User: The target is Snaclec coagulation factor X-activating enzyme light chain 1, from Daboia siamensis.

Target sequence: VLDCPSGWLSYEQHCYKGFNDLKNWTDAEKFCTEQKKGSHLVSLHSREEEEFVVNLISENLEYPATWIGLGNMWKDCRMEWSDRGNVKYKALAEESYCLIMITHEKEWKSMTCNFIAPVVCKF

Starting antibody Fv, numbered sequentially along each chain: VH: QVQLVQSGAEVKKPGSSVKVSCKASGYTFTGYSMHWVRQAPGQGLEWIGVIWPVLGITAYNQKFKGRATITADKSTSTAYMELSSLRSEDTAVYYCARPWRTYSEGPLGMDVWGQGTLVTVSS VL: QIQLTQSPSSLSASVGDRVTITCSASSSVNYMYWYQQKPGKAPKAWIYKTSYLQSGVPSRFSGSGSGTDYTLTISSLQPEDFATYYCQQDFRFLYTFGGGTKVEIK

Predicted starting complex, target first:
């Protein structure tokens, strides 16, 4: 039986907590790992899990958004040209893209990872 | 002293647009969301939408999606609501309103209201 | 989108009467908020998060409810309570107002 710490909400086999402090993606992920061993920015594996997190945000937070645990996509992606050529030359901006869930939007939004947003941690 | 001061009354023709301003003072503008609510003569209150200025995120009553645009200018502590394709049934007093908040909780009731802006749409 | 139905739409009551206004949501919400509005004036926040009185609101007012059914009660109506009362919900940051209840003193 999973007992969540005080202030954390239980859903399935996980514990969740939201925070109003606005952080960039990297600081948000670090913050979650410091809150509890094994904690990270929330991952969303189903519509039902996302609905639970939307309700958590609606009931407990003042902002309709959270970073989610998908970030630095452009830095970590394997890139290739549509003709299957190797990518060696890159004239790309240094900023990475990270994903934010907005409670009243159907799709996750891509933002620069230096943007600031609220945090939901999961373990 | 917390205050919301709105722009003056407007008379508009059908098919045109109106942009109402709401100047905030006496508090940190970016620390709060700003709502827009209208009231047609002899009718009840109708929520139009909200902006979170710090995030640039908006949400709208579905009835007004596509016609209403809520923006904010952080440098002048001013929120705006623009309503396009005006019809006679858009005749109303338009209010801006700020919710009360505590640092650790989600949004609370709207405790500060502007004086209202009468928009009259007639041919 | 959650619709709020207030009942009654208007009422007349005497000073000293107990007045109850109901607000019914089309689906479950977490909190209800109440506003008082007098003619020609902007609404005033009155009750927040279902049962908490805004600062300056007399103790004769109370709020209660859960799920879809919420009430505002005035235990002993006073002349200054003559106003229209609106409920409002904010579930998932998408707000709606009830149609209002006009309280007239007979």
């Amino acid at each position: 039986v999973l007992d969540c710490p005080s202030g954390w909400l239980s859903y399935e086999q996980h514990c969740y907590k939201g925070f109003n402090d606005l952080k960039n993606w990297t600081d948000a992920e670090k913050f979650c790992t410091e809150q509890k061993k094994g904690s990270h920015l929330v991952s969303l594996h189903s519509r039902e899990e996302e609905e639970f997190v939307v309700n958590l945000i609606s009931e407990n937070l003042e902002y309709p958004a959270t970073w989610i645990g998908l970030g630095n996509m452009w830095k970590d992606c394997r890139m290739e040209w549509s003709d299957r050529g190797n990518v060696k030359y890159k004239a790309l901006a240094e900023e990475s893209y990270c994903l934010i869930m907005i409670t009243h939007e159907k799709e996750w939004k891509s933002m620069t990872c230096n943007f600031i947003a609220p945090v939901v941690c999961k373990f | 002293q917390v205050q919301l001061v709105q722009s003056g009354a407007e008379v508009k023709k059908p098919g045109s647009s109106v942009k109402v301003s709401c100047k905030a003072s006496g508090y940190t503008f970016t620390g709060y969301s700003m709502h827009w609510v209208r009231q047609a003569p002899g009718q009840g209150l109708e929520w139009i939408g909200v902006i979170w200025p710090v995030l640039g995120i908006t949400a709208y009553n579905q009835k007004f999606k596509g016609r209403a645009t809520i923006t904010a200018d952080k440098s002048t502590s001013t929120a705006y609501m623009e309503l396009s394709s005006l019809r006679s049934e858009d005749t109303a007093v338009y209010y801006c309103a700020r919710p009360w908040r505590t640092y650790s909780e989600g949004p609370l009731g709207m405790d500060v209201w502007g004086q209202g802006t009468l928009v009259t749409v007639s041919s | 989108q959650i619709q709020l139905t207030q009942s009654p739409s208007s009422l007349s009551a005497s000073v000293g009467d107990r007045v109850t206004i109901t607000c019914s949501a089309s689906s479950s919400v977490n909190y209800m908020y109440w506003y008082q509005q007098k003619p020609g004036k902007a609404p005033k926040a009155w009750i927040y998060k279902t049962s908490y009185l805004q600062s300056g609101v007399p103790s004769r007012f109370s709020g209660s409810g859960s799920g879809t059914d919420y009430t505002l009660t005035i235990s002993s109506l006073q002349p200054e309570d003559f106003a229209t009362y609106y409920c409002q919900q904010d579930f998932r940051f998408l707000y709606t107002f009830g149609g209002g209840t006009k309280v007239e003193i007979k």

Model: All structures and binding effects here are computed predictions, not measurements.

User: Say the first round puts L:p.Phe91Tyr into the binder. Is the prediction a gain, a loss, or no real change in binding?

Model: No real change. L: and H: mark the binder's light and heavy chains, and unprefixed residues are the target's. In CDR-L3, L:Phe91 only grazes Asn55 and Ser58. Tyrosine adds a hydrogen bond to Asn55, but H:Arg101 loses its packing against Glu62. The start remains the working design.

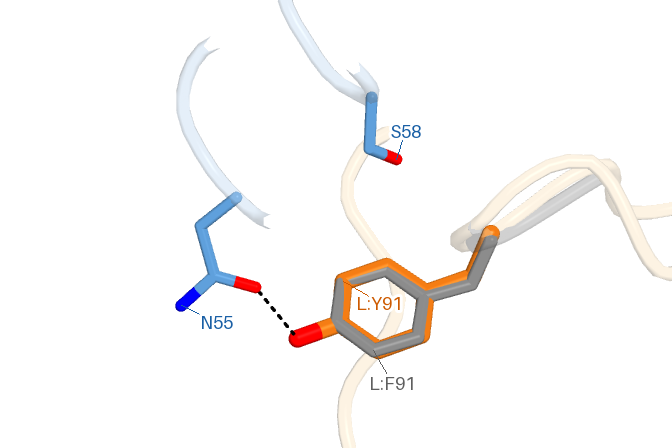
L:p.Phe91Tyr, with the old side chain gray, the new one orange, and target Asn55 and Ser58 blue. Only one of the repeated predictions is pictured each time, with dashes for its possible hydrogen bonds; a bond that most other predictions lack is treated as absent in the text.

User: Would H:p.Arg101Asn be predicted to bind less well than the working design?

Model: No, about as well, and it is not kept. This CDR-H3 arginine forms a salt bridge with Glu62, whereas asparagine makes no lasting contact. H:Thr102 comes to rest against Glu62, which may compensate.

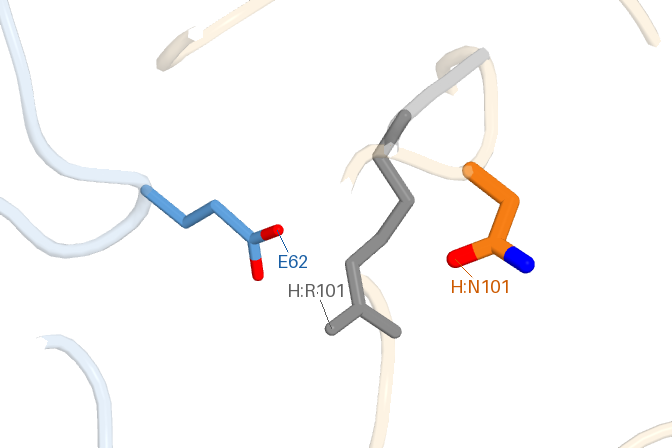
H:p.Arg101Asn beside target Glu62.

User: Does H:p.Ala59His look favourable or unfavourable for binding?

Model: Neither; it is predicted to be neutral, so alanine stays. Both residues lie against His104 from CDR-H2. Elsewhere, hydrogen bonds to Tyr63 and Asn60 appear while one to Glu59 and some Glu62 packing disappear, perhaps an even trade.

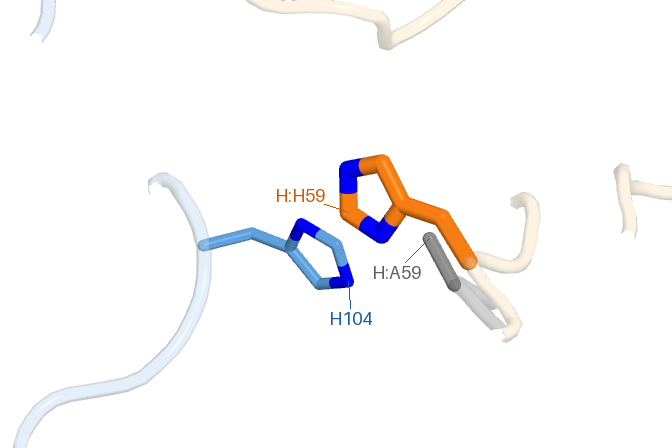
H:p.Ala59His beside target His104.

User: With H:p.Trp52Val, would the modelled binder hold the target more firmly?

Model: No, far less firmly. In CDR-H2, H:Trp52 rests on Tyr63 and Pro64 and hydrogen-bonds to the Glu62 backbone. Valine is probably too small to cover this target loop, though the variant yields no reliable structure to inspect.

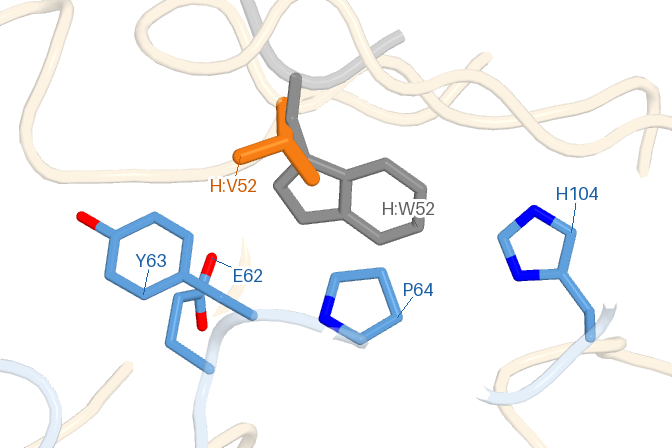
H:p.Trp52Val with target Glu62, Tyr63, Pro64 and His104.

User: Say we introduce L:p.Arg92Gly. Gain, loss, or no real change?

Model: A predicted loss. L:Arg92 in CDR-L3 lies along a target helix, forming a salt bridge with Glu51, touching Val54 and hydrogen-bonding to Asn55, while its backbone bonds to Ser58. Glycine, with no side chain, merely brushes Ser58, and new contacts elsewhere apparently cannot make up for that.

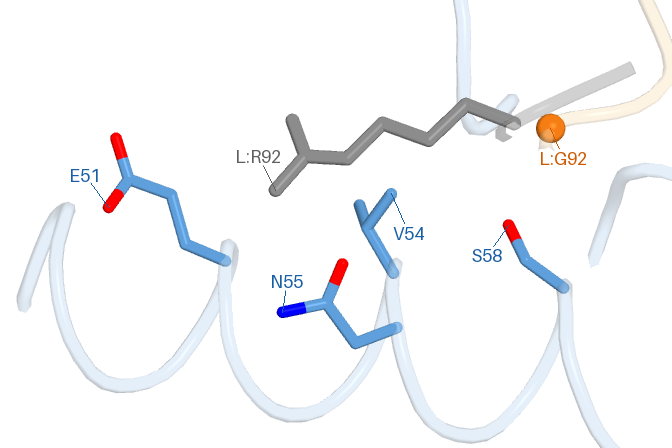
L:p.Arg92Gly with target Glu51, Val54, Asn55 and Ser58.

User: Would H:p.Trp52Phe be expected to bind less well than the working design?

Model: Yes, less well. Phenylalanine still meets Tyr63 and Pro64 but has no ring NH to offer the Glu62 backbone. The setback is milder than with valine, suggesting that an aromatic ring does part of the job and the larger indole does it better.

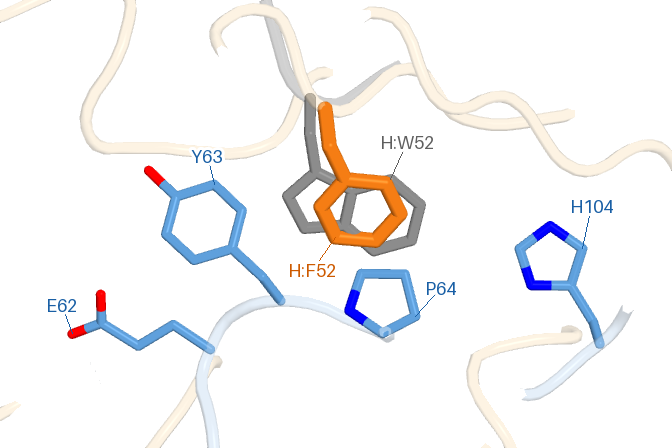
H:p.Trp52Phe with target Glu62, Tyr63, Pro64 and His104.

User: Is L:p.Arg92Tyr favourable or unfavourable for predicted binding?

Model: Unfavourable. Tyrosine reaches the same helix residues and even hydrogen-bonds to Glu51, but being neutral it cannot form the salt bridge. Neighbouring L:Phe93 also slips off Glu62 and Tyr63, so both charge and fit may matter.

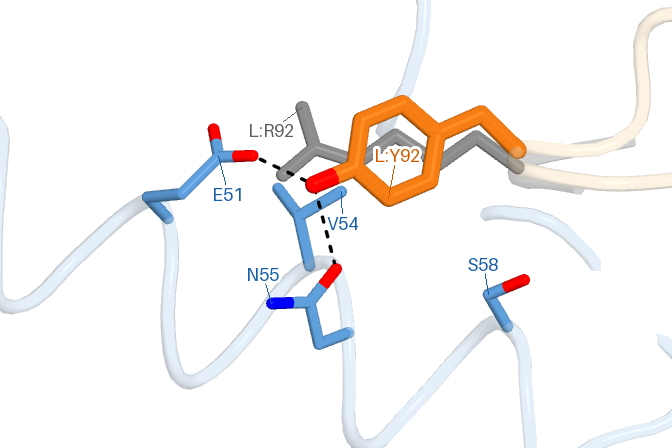
L:p.Arg92Tyr with target Glu51, Val54, Asn55 and Ser58.

User: Would H:p.Pro99Phe give a firmer predicted hold?

Model: Yes, slightly firmer, and it joins the working design. Neither residue steadily touches the target, so replacing the rigid proline may reshape CDR-H3. H:Arg101 now hydrogen-bonds to the Leu61 backbone, and the H:Tyr103 backbone to Glu62. In exchange, Glu62 loses its salt bridge with H:Arg101, its bond with H:Trp52 and its contact with H:Pro107.

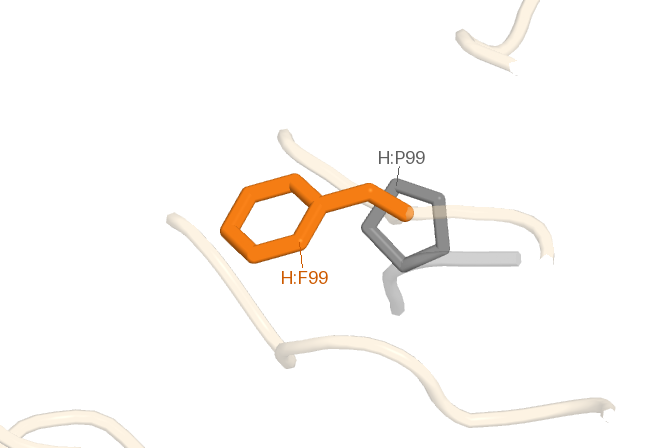
H:p.Pro99Phe, with no target residue near enough to draw.

User: Say we make H:p.Ala59Leu. Gain, loss, or no real change?

Model: No real change is predicted, and alanine stays. Leucine leans on Pro64 instead of His104. H:Trp52 regains its bond to Glu62, but H:Thr58 loses one to His104 and H:Arg101 one to Leu61, so the shifts may cancel.

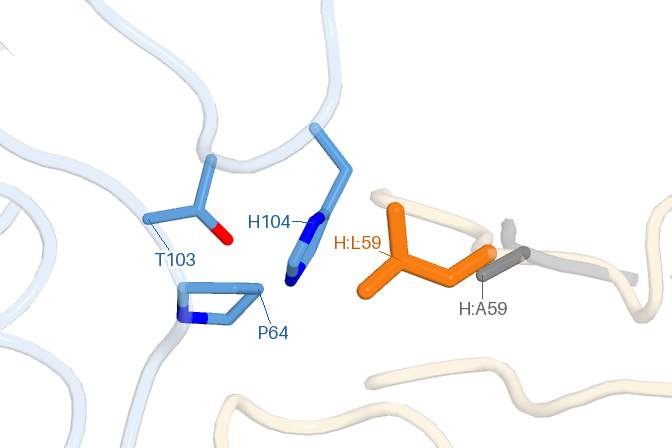
H:p.Ala59Leu with target Pro64, Thr103 and His104.

User: Would L:p.Phe93Ile be predicted to bind less well than the working design?

Model: Yes, far less well. L:Phe93 in CDR-L3 spans Ile57 and Ser58 on the helix and Tyr63 and Pro64 on the following loop. Isoleucine gives no dependable complex, so its contacts are unknown, but hydrophobicity without a broad, flat ring seems insufficient.

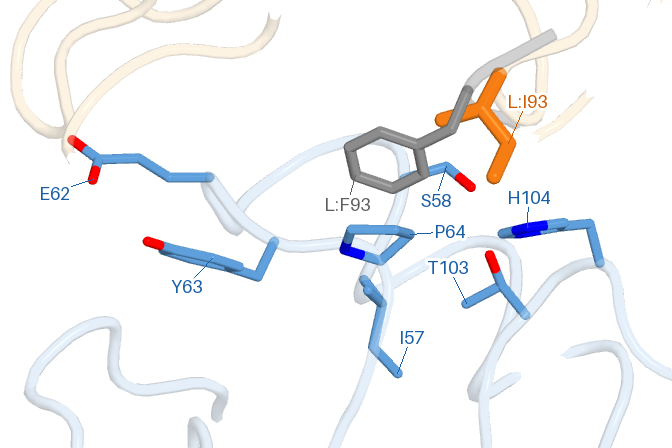
L:p.Phe93Ile among target residues including Ile57, Ser58, Tyr63 and Pro64.

User: State whether L:p.Arg92His is favourable or unfavourable.

Model: Unfavourable, as modelled. Histidine preserves the contacts with Val54, Asn55 and Ser58. It is shorter and mostly uncharged, however, and the missing Glu51 salt bridge is the likely cost.

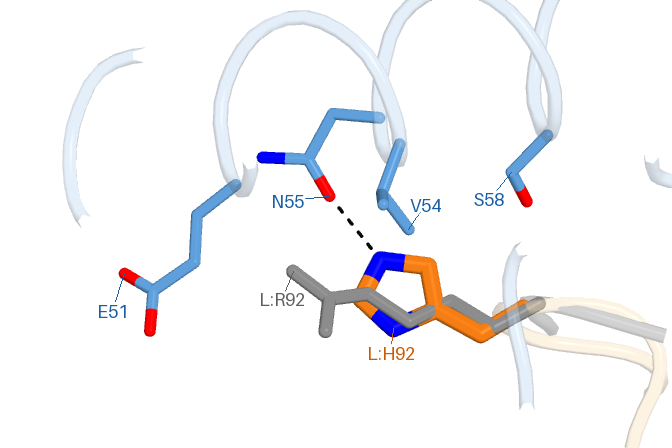
L:p.Arg92His with target Glu51, Val54, Asn55 and Ser58.

User: With H:p.Tyr103Arg, would the binder be expected to hold on more firmly?

Model: Yes, more firmly, and the mutation is carried forward. The CDR-H3 tyrosine sits against Asn20 and bonds to Glu62 through its backbone, while arginine has no stable partner. The contacts do not explain the gain, although attraction to nearby Asp21 and Glu62 is possible.

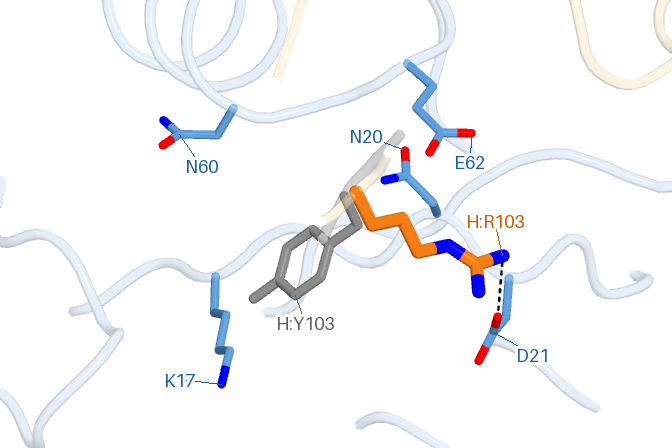
H:p.Tyr103Arg with target Lys17, Asn20, Asp21, Asn60 and Glu62.

User: Say we engineer in L:p.Phe93Asp. Gain, loss, or no real change?

Model: A large predicted loss. Aspartate keeps Pro64 and hydrogen-bonds to Thr103, but gives up Ile57, Ser58, Glu62 and Tyr63. L:Arg92 also loses its salt bridge and hydrogen bonds. A small, charged group appears ill suited to this largely nonpolar patch.

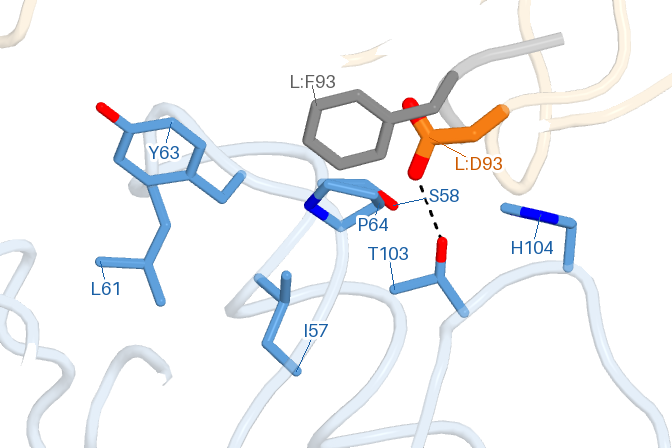
L:p.Phe93Asp among target residues including Ile57, Tyr63, Pro64 and Thr103.

User: Would H:p.Thr58Tyr bind less well than the working design?

Model: Yes, less well, by prediction. This CDR-H2 position bonds to His104 through its backbone with either side chain. H:Arg101 loses a hydrogen bond to the Ser58 backbone, but the local contacts offer no clear cause.

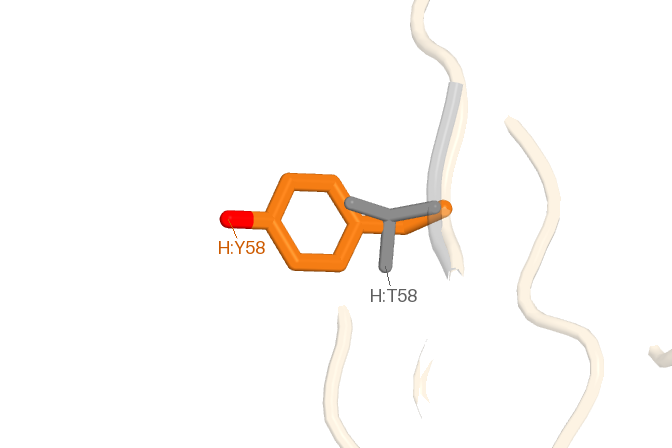
H:p.Thr58Tyr, with no target residue near enough to draw.

User: Is L:p.Leu94Gln favourable or unfavourable for computed binding?

Model: Unfavourable. This CDR-L3 leucine has no persistent target contact, and glutamine only skims His104. The bond from H:Arg101 to Ser58 again disappears. Leucine may help support the binder's loops, though that is an inference.

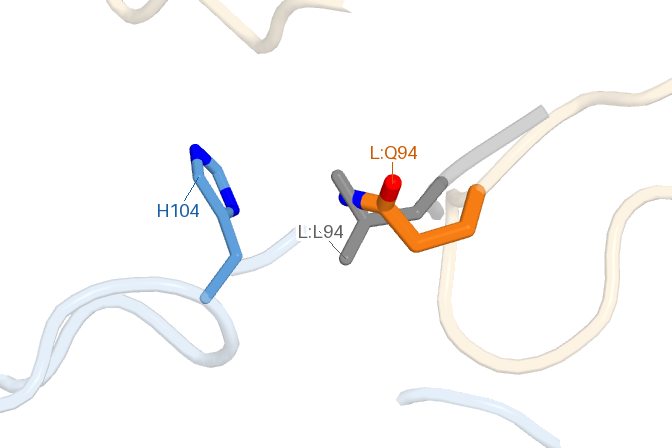
L:p.Leu94Gln beside target His104.

User: Would L:p.Tyr52Asn make the modelled hold firmer?

Model: Yes, firmer, and it enters the working design. Neither residue at this CDR-L2 site engages the target steadily. H:Thr102 newly settles against Leu61, hinting at an indirect effect whose route is unclear.

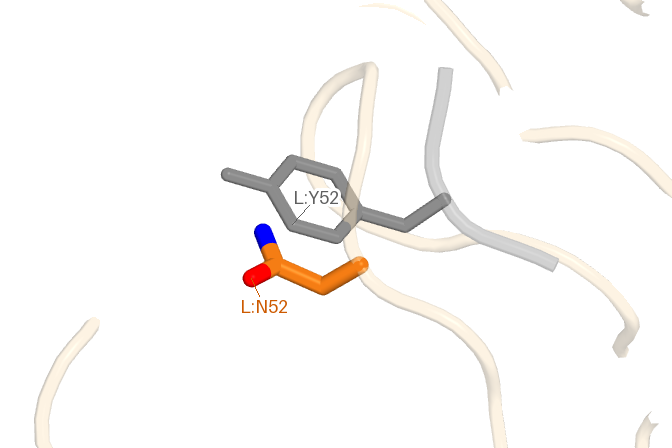
L:p.Tyr52Asn, with no target residue near enough to draw.

User: Say this round brings L:p.Arg92Gln. Gain, loss, or no real change?

Model: A predicted loss. Glutamine maintains contact with Val54, Asn55 and Ser58 but has no charge to pair with Glu51, and contacts with Phe115, Glu59 and Thr103 drop away elsewhere. Glycine, tyrosine, histidine and glutamine all lack the salt bridge, which points to it as arginine's advantage.

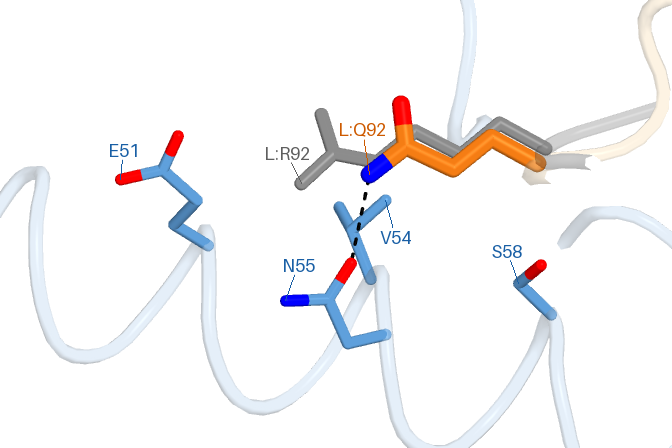
L:p.Arg92Gln with target Glu51, Val54, Asn55 and Ser58.

User: Would H:p.Trp100Ser be expected to bind less well than the working design?

Model: No, slightly better, and it is kept. The CDR-H3 tryptophan presses against Glu62, whereas serine hydrogen-bonds to it. A small hydroxyl group plausibly suits this acidic residue better than a bulky ring does.

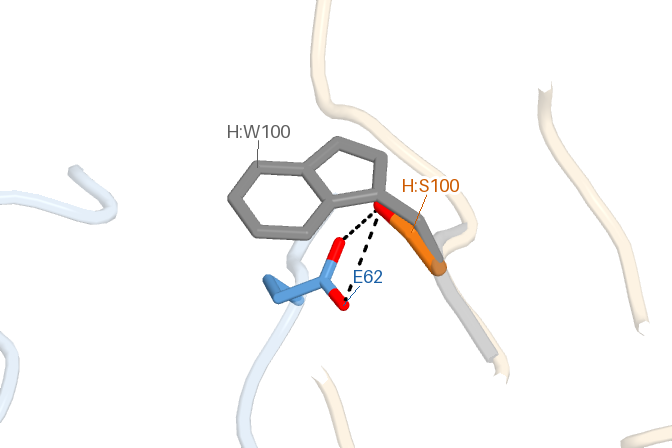
H:p.Trp100Ser beside target Glu62.

User: On this working design, is L:p.Phe93Asp favourable or unfavourable?

Model: Strongly unfavourable in the prediction. Aspartate again trades the ring's broad coverage for contact with Pro64 and a bond to Thr103. H:Ser100 and H:Arg101 also lose hydrogen bonds to Glu62, so the disturbance seems to spread into CDR-H3.

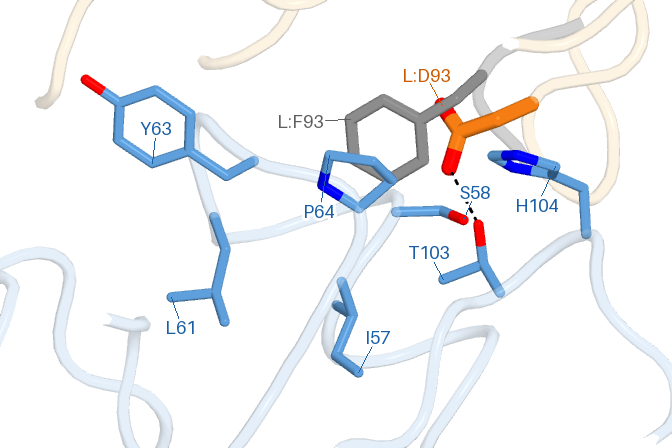
L:p.Phe93Asp among target residues including Ile57, Tyr63, Pro64 and Thr103.

User: Which design is best overall?

Model: The one carrying H:p.Pro99Phe, H:p.Trp100Ser, H:p.Tyr103Arg and L:p.Tyr52Asn. It is predicted to bind far better than the start, and its interface is modelled with confidence.

Its sequence is: VH: QVQLVQSGAEVKKPGSSVKVSCKASGYTFTGYSMHWVRQAPGQGLEWIGVIWPVLGITAYNQKFKGRATITADKSTSTAYMELSSLRSEDTAVYYCARFSRTRSEGPLGMDVWGQGTLVTVSS VL: QIQLTQSPSSLSASVGDRVTITCSASSSVNYMYWYQQKPGKAPKAWIYKTSNLQSGVPSRFSGSGSGTDYTLTISSLQPEDFATYYCQQDFRFLYTFGGGTKVEIK

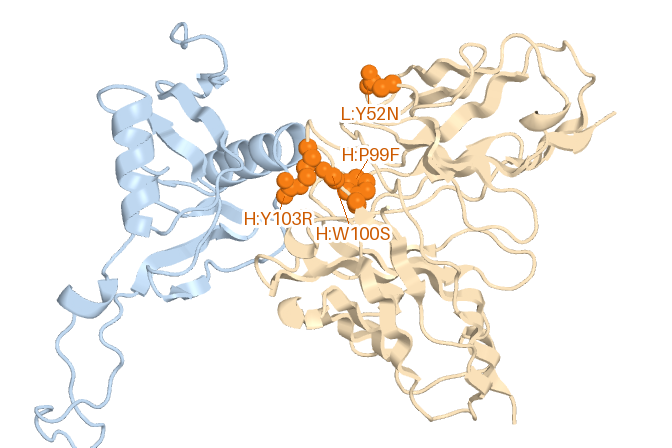
The whole final complex, with the target pale blue, the binder pale orange and the mutated side chains as orange spheres.

User: What does this target want from a binder?

Model: The predictions favour large aromatic side chains around Tyr63 and Pro64, supplied by H:Trp52 and L:Phe93, and a long, positive one at L:Arg92 to reach Glu51. Alongside them, nonpolar H:Val54, H:Leu55 and H:Ile57 cover Leu22, Tyr63, Phe115 and Ile102, while the H:Thr58 backbone bonds to His104. Glu62 appears to suit hydrogen-bonding partners, here H:Ser100, H:Arg101 and H:Thr102. H:Phe99, H:Arg103 and L:Asn52 are also favoured, probably indirectly, since none holds a steady target contact.

The predictions argue against shrinking H:Trp52, putting an aliphatic or acidic residue in place of L:Phe93, or removing the charge of L:Arg92. They also disfavour tyrosine in place of H:Thr58 and glutamine in place of L:Leu94. L:Phe91, H:Ala59 and, in the starting design, H:Arg101 tolerate the mutations tried, with no predicted gain.